# Designing an antibody Fv against a Listeria DsrE family protein

The target is a DsrE family protein from Listeria: MNILLHINDAERFPMLRSNIKNLTKAEFDGTITVVANGGAVKKYYEEDERKFLEAFAERVEFIACCNSLAANHLYAEDLPPMIEIVPNGILEVVERQAEGYGYIKV

The starting Fv, with residues numbered sequentially along each chain: VH: QVQLVESGGGVVQPGRSLRLSCAASGFTTSYYRMHWVRQAPGKGLEWVAVIRFNGSGKYYTDSVKGRFTISRDNSKNTLYLQMNTLRAEDTAVYYCARAPRGLGLFFTGAIDVWGKGTTVTVSS VL: DIQMTQSPSSLSASVGDRVTITCRASQSVDFFLNWYQQKPGKAPKLLIYAASYLQSGVPSRFSGSGSGTDFTLTISSLQPEDFATYYCQQVYSRKQTFGGGTKVEIK

All structures and outcomes described here are computed predictions, and none has been measured in an experiment.

## The VH CDR2 and CDR3 loops

The first mutant, VH F53L + VH L105N + VL F32V, is expected to be a stronger binder than the starting design. VH Leu53 gives up the phenylalanine's contacts with target Met82 and Ile83, but stays against target Glu84 and adds a backbone hydrogen bond to it. VH residue 105 shifts from target His73, Leu74 and Tyr75 to Ala70, while VL residue 32 loses its hold on target Cys66 and Pro87. No change can be credited alone. All three are carried into the parent, the best design so far, on which each new mutant is built and against which it is judged.

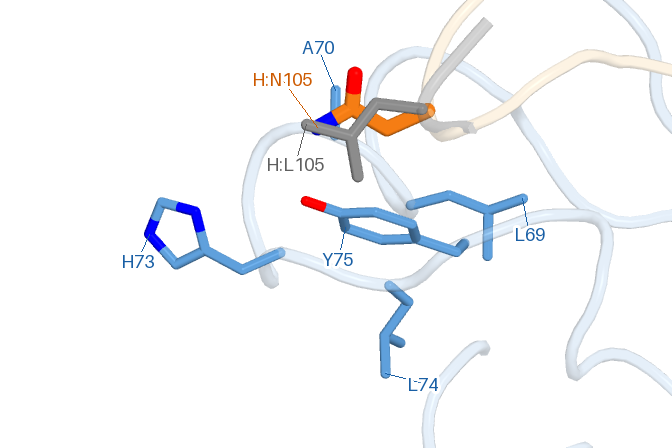
VH L105N, with the old side chain in gray, the new one in orange, and target Leu69, Ala70, His73, Leu74 and Tyr75 in blue. These views use one predicted model apiece and draw its polar contacts as dashes; the text goes by what most predictions agree on, which may be fewer bonds.

VH R52Q+L103R+G104E is predicted to be very harmful. VH Gln52 still rests against target Glu84 but cannot replace the arginine's salt bridge to target Glu92. VH Glu104 loses the hydrogen bonds that the glycine backbone makes to target Ala76 and Glu77, and VH Arg103 finds no steady partner. Either loss could contribute, and the parent stands.

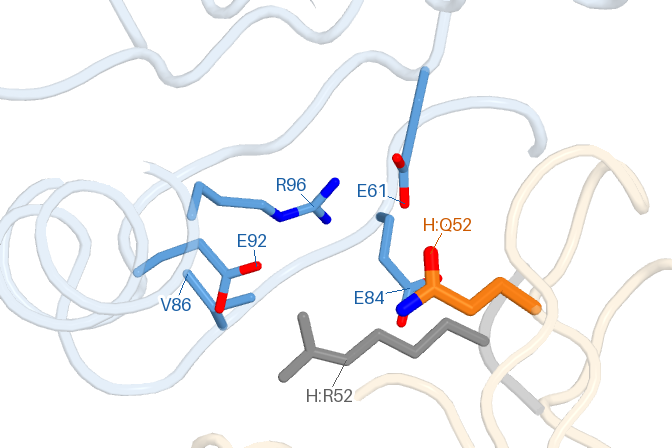
VH R52Q with target Glu84, Glu92 and Arg96.

With VH G109L, the modelled interface improves. The glycine has no steady contact, whereas the leucine reaches target Ile85 and Pro87. Nearby, VH Phe107 gains contacts with target Leu69, Leu74 and Tyr75. The added hydrophobic burial appears to outweigh the hydrogen bonds that the loop loses to target Ala76 and Glu77. VH Leu109 joins the parent.

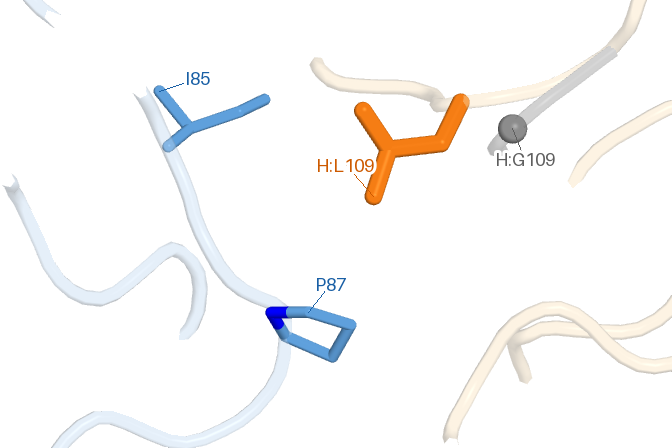
VH G109L with target Ile85 and Pro87.

## Around target residues 79 to 85

VH R101Y is expected to reduce affinity sharply. In the parent, VH Arg101 hydrogen-bonds to the backbone of target Leu79, Pro80 and Ile83 and lies against target Leu79, Pro81 and Ile85. Tyrosine keeps the Ile85 contact but bonds to target Glu84 instead. A guanidinium group can donate to several backbone carbonyls at once, which a hydroxyl cannot, and this probably explains the cost. The arginine stays.

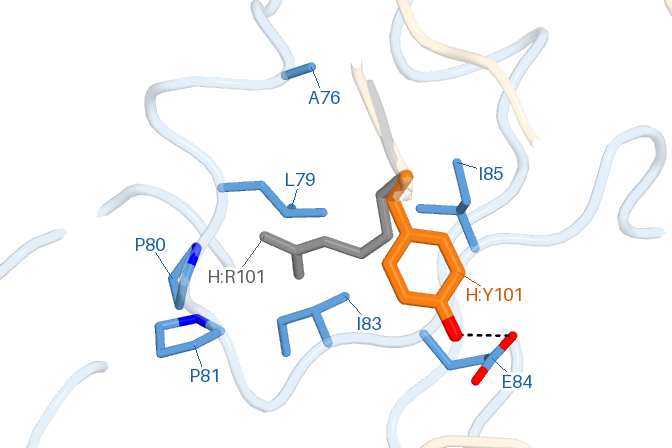
VH R101Y with target Leu79, Pro80, Pro81, Ile83, Glu84 and Ile85.

The combination VH R101Y + VL F31N + VL Y53N is expected to be a weaker binder than the parent and is set aside. VH Tyr101 again gives up the bonds to the target backbone. Neither VL position has a steady target contact before or after, so the contacts do not explain why the penalty is smaller than for VH R101Y alone.

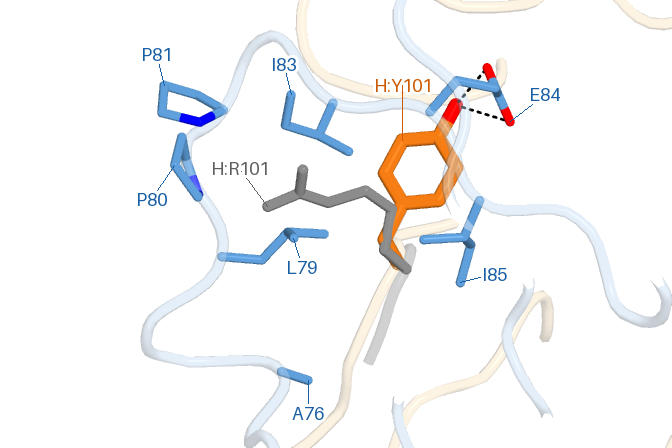
VH R101Y in the combined mutant, with target Leu79, Pro80, Ile83, Glu84 and Ile85.

For VH R33E+S56R+G102A, the modelled interface deteriorates badly. VH Arg33 forms a salt bridge with target Glu84 and a hydrogen bond to the backbone of target Ile85. Glutamate removes both and sets one negative charge beside another. VH Arg56 trades the serine's hydrogen bond to target Glu61 for bonds to the backbone of target Glu58 and Arg59, while VH residue 102 only grazes target Ala76 either way. None of these changes is kept.

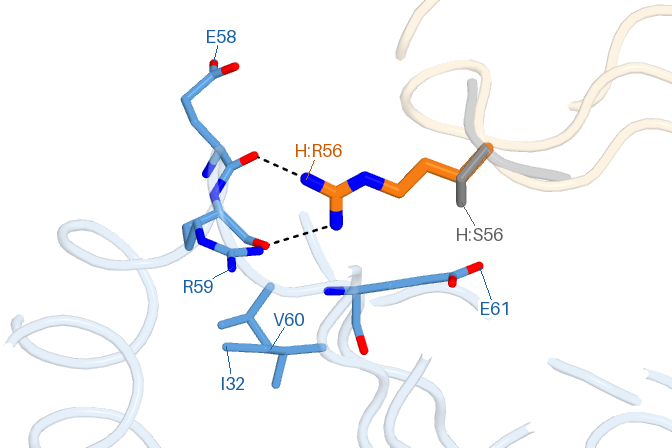
VH S56R with target Glu58, Arg59, Val60 and Glu61.

On its own, VH R33E is predicted to be harmful and is likewise dropped. Here the glutamate has no steady target contact, so losing the arginine's links to target Glu84 and Ile85 seems costly even without close repulsion. The penalty is smaller than in the triple mutant, suggesting that VH S56R, VH G102A or both add to the damage there.

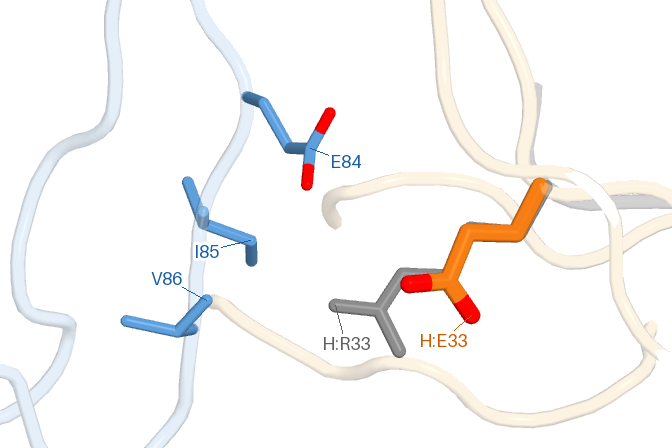
VH R33E with target Glu84, Ile85 and Val86.

VH L53F+Y59R+R101N is expected to be a much weaker binder, leaving the parent unchanged. VH Phe53 lacks the backbone hydrogen bond to target Glu84. VH Arg59 gains a salt bridge to target Glu99 but sits near the positive target Arg96. VH Asn101 bonds to the backbone of target Ile83 and Ile85 and no longer reaches target residues 79 to 81. The effects cannot be separated, although asparagine and tyrosine both abandon this loop, which suggests that the arginine's grip on it matters.

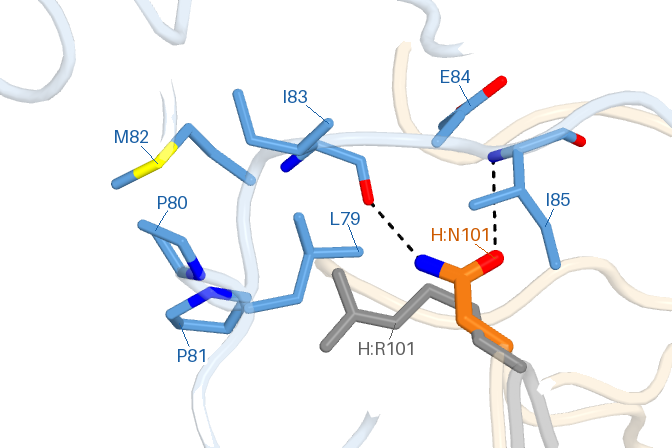
VH R101N with target Leu79 through Ile85.

## The hydrophobic patch and the charged flanks

A large drop in affinity is predicted for VH F107T, so it is not adopted. The phenylalanine ring lies among target Leu69, Leu74, Tyr75, Ala76 and Ile85, whereas threonine touches only target Cys66 and Ile85. A small, partly polar side chain probably leaves too much of this nonpolar patch uncovered.

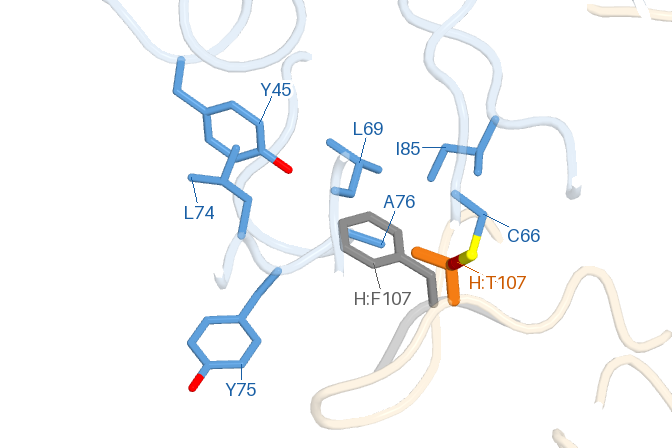
VH F107T with target Cys66, Leu69, Leu74, Tyr75, Ala76 and Ile85.

VH S56N + VH G57T + VL R94S is expected to enhance affinity. The hydrogen bond to target Glu61 passes from VH residue 56 to VH Thr57. VL Arg94 has salt bridges to target Glu92, Glu95 and Glu99 but also lies close to target Arg96; serine replaces these interactions with hydrogen bonds to Glu95. Meanwhile, VH Tyr59 gains hydrogen bonds to target Arg96 and Glu99, and VH Asn54 settles against target Glu61. Exposed salt bridges often contribute little, so neutral partners may suit this helix of mixed charge, though no change is tested alone. This mutant becomes the parent.

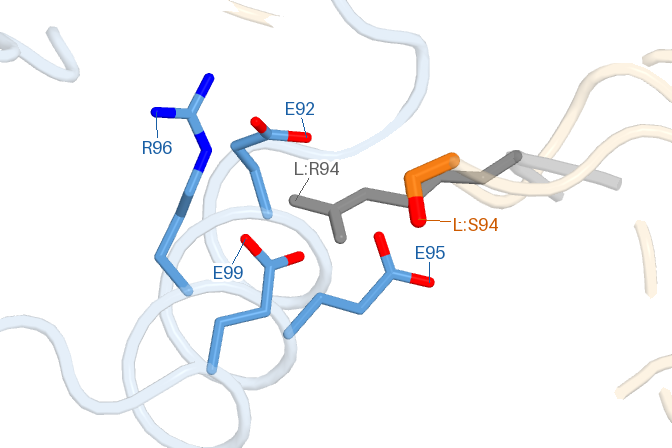
VL R94S with target Glu92, Glu95, Arg96 and Glu99.

## The central strand and its surroundings

Restoring three starting residues with VH L53F+T57G+L109G is predicted to be harmful. VH Phe53 regains target Met82 and Ile83, and this time keeps the backbone bond to target Glu84. However, VH Gly57 loses the bond to target Glu61, and VH Gly109 leaves target Ile85 and Pro87. The earlier gain from VH G109L alone makes its reversal a likely contributor. The parent is retained.

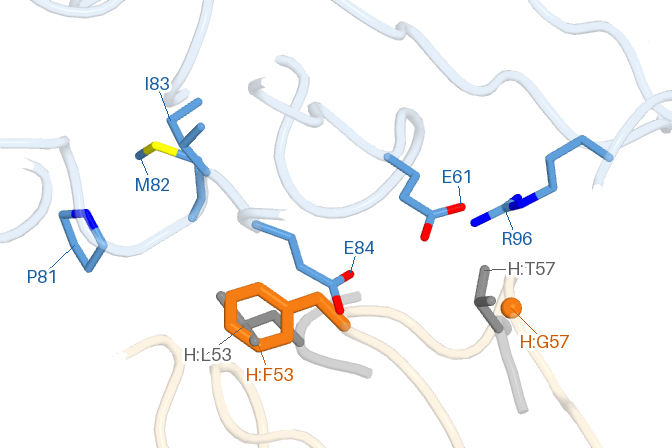
VH L53F+T57G with target Glu61, Met82, Ile83, Glu84 and Arg96.

With VH R33T+G104E+L109F, the modelled interface deteriorates, and the mutant is discarded. VH Phe109 covers more than leucine does, adding target Cys66 and Val86. VH Thr33 hydrogen-bonds to target Glu84 but loses the salt bridge and the bond to target Ile85. VH Glu104 has no steady contact, and its neighbour VH Asn105 loses a backbone hydrogen bond that it makes to target Ala76 in this parent. These losses could mask a benefit from the larger ring, whose own effect remains unknown.

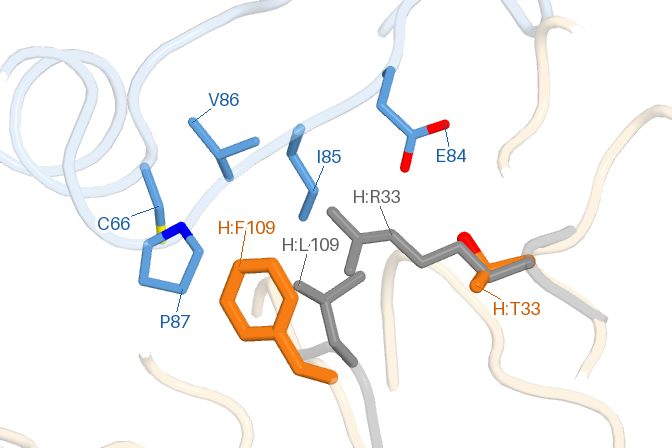
VH R33T+L109F with target Cys66 and Glu84 through Pro87.

VH T57N+Y59K+F107W is expected to reduce affinity and is not carried forward. VH Asn57 preserves the hydrogen bond to target Glu61. VH Lys59 replaces the tyrosine's hydrogen bonds with a salt bridge to target Glu99, while bringing positive charge near target Arg96. VH Trp107 touches target Cys66, Ile85 and Pro87 but misses Leu69 and residues 74 to 76. Threonine misses the same residues, so fit may matter more here than bulk.

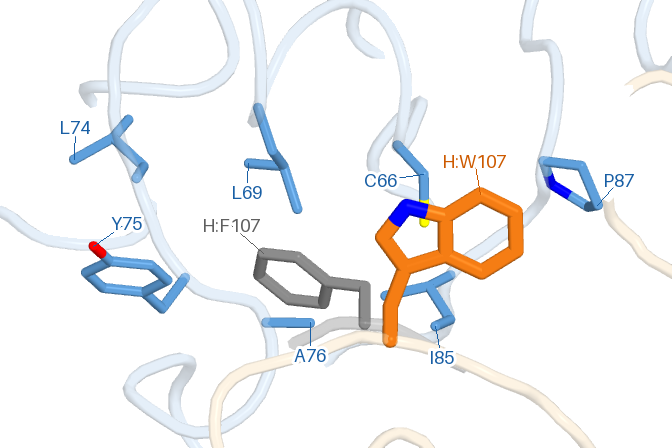
VH F107W with target Cys66, Leu69, Leu74, Tyr75, Ile85 and Pro87.

The prediction for VH R33S+P100T+N105Y is a far weaker binder, and the parent again stands. Like threonine, VH Ser33 offers only a hydrogen bond to target Glu84. VH Tyr105 loses the asparagine's contact with target Tyr75 and its backbone bond to target Ala76. VH residue 100 has no steady contact in either form, though removing a proline could loosen the loop. Any of the three changes may contribute.

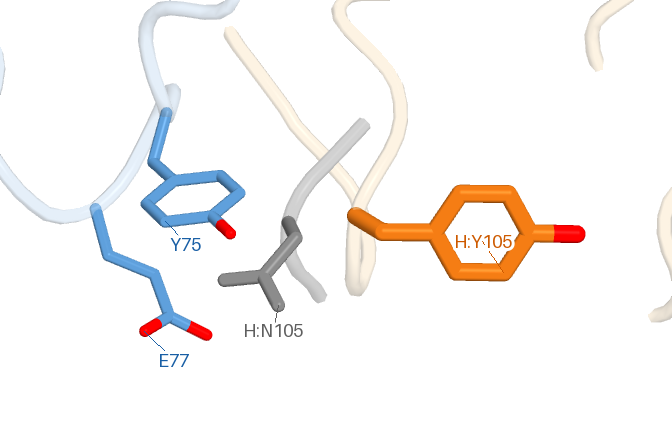
VH N105Y with target Tyr75 and Glu77.

## VL CDR3 and the target helix

VL S93G is predicted to be harmless but brings no clear gain, so the serine stays. Either residue only brushes target Leu91 and Glu95. The adjacent VL Ser94 loses its side-chain hydrogen bond to target Glu95, which suggests that this bond contributes little.

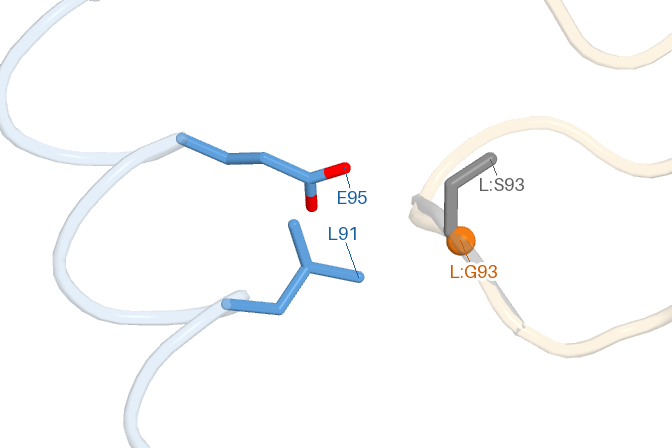
VL S93G with target Leu91 and Glu95.

## The whole interface

The best design overall carries VH F53L+S56N+G57T+L105N+G109L and VL F32V+R94S. It is expected to be a far stronger binder than the starting Fv, and its interface is modelled with confidence.

Its sequence is: VH: QVQLVESGGGVVQPGRSLRLSCAASGFTTSYYRMHWVRQAPGKGLEWVAVIRLNGNTKYYTDSVKGRFTISRDNSKNTLYLQMNTLRAEDTAVYYCARAPRGLGNFFTLAIDVWGKGTTVTVSS VL: DIQMTQSPSSLSASVGDRVTITCRASQSVDFVLNWYQQKPGKAPKLLIYAASYLQSGVPSRFSGSGSGTDFTLTISSLQPEDFATYYCQQVYSSKQTFGGGTKVEIK

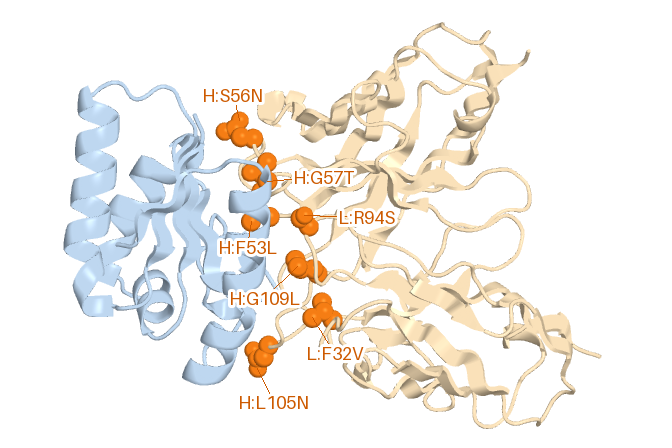
The final complex, with the target in pale blue, the Fv in pale orange and the side chains that differ from the start as orange spheres.

The predictions favor arginine at VH 33, paired with target Glu84, and at VH 101, bonded to the backbone of target Leu79, Pro80 and Ile83. Beside these anchors they favor well-fitted hydrophobic side chains: phenylalanine at VH 107 against target Leu69, Leu74 and Tyr75, and leucine at VH 109 over target Ile85 and Pro87. Single changes support each of these four choices.

On the flanks, where the evidence comes from combined changes, the predictions lean toward neutral hydrogen-bonding residues: VH Thr57 for target Glu61, VH Tyr59 for target Arg96 and Glu99, and VL Ser94 beside target Glu95.

They disfavor replacing either anchoring arginine or shrinking VH Phe107. With less certainty, they also argue against tryptophan at VH 107, glutamate at VH 104, and a positive charge at VH 59 next to target Arg96.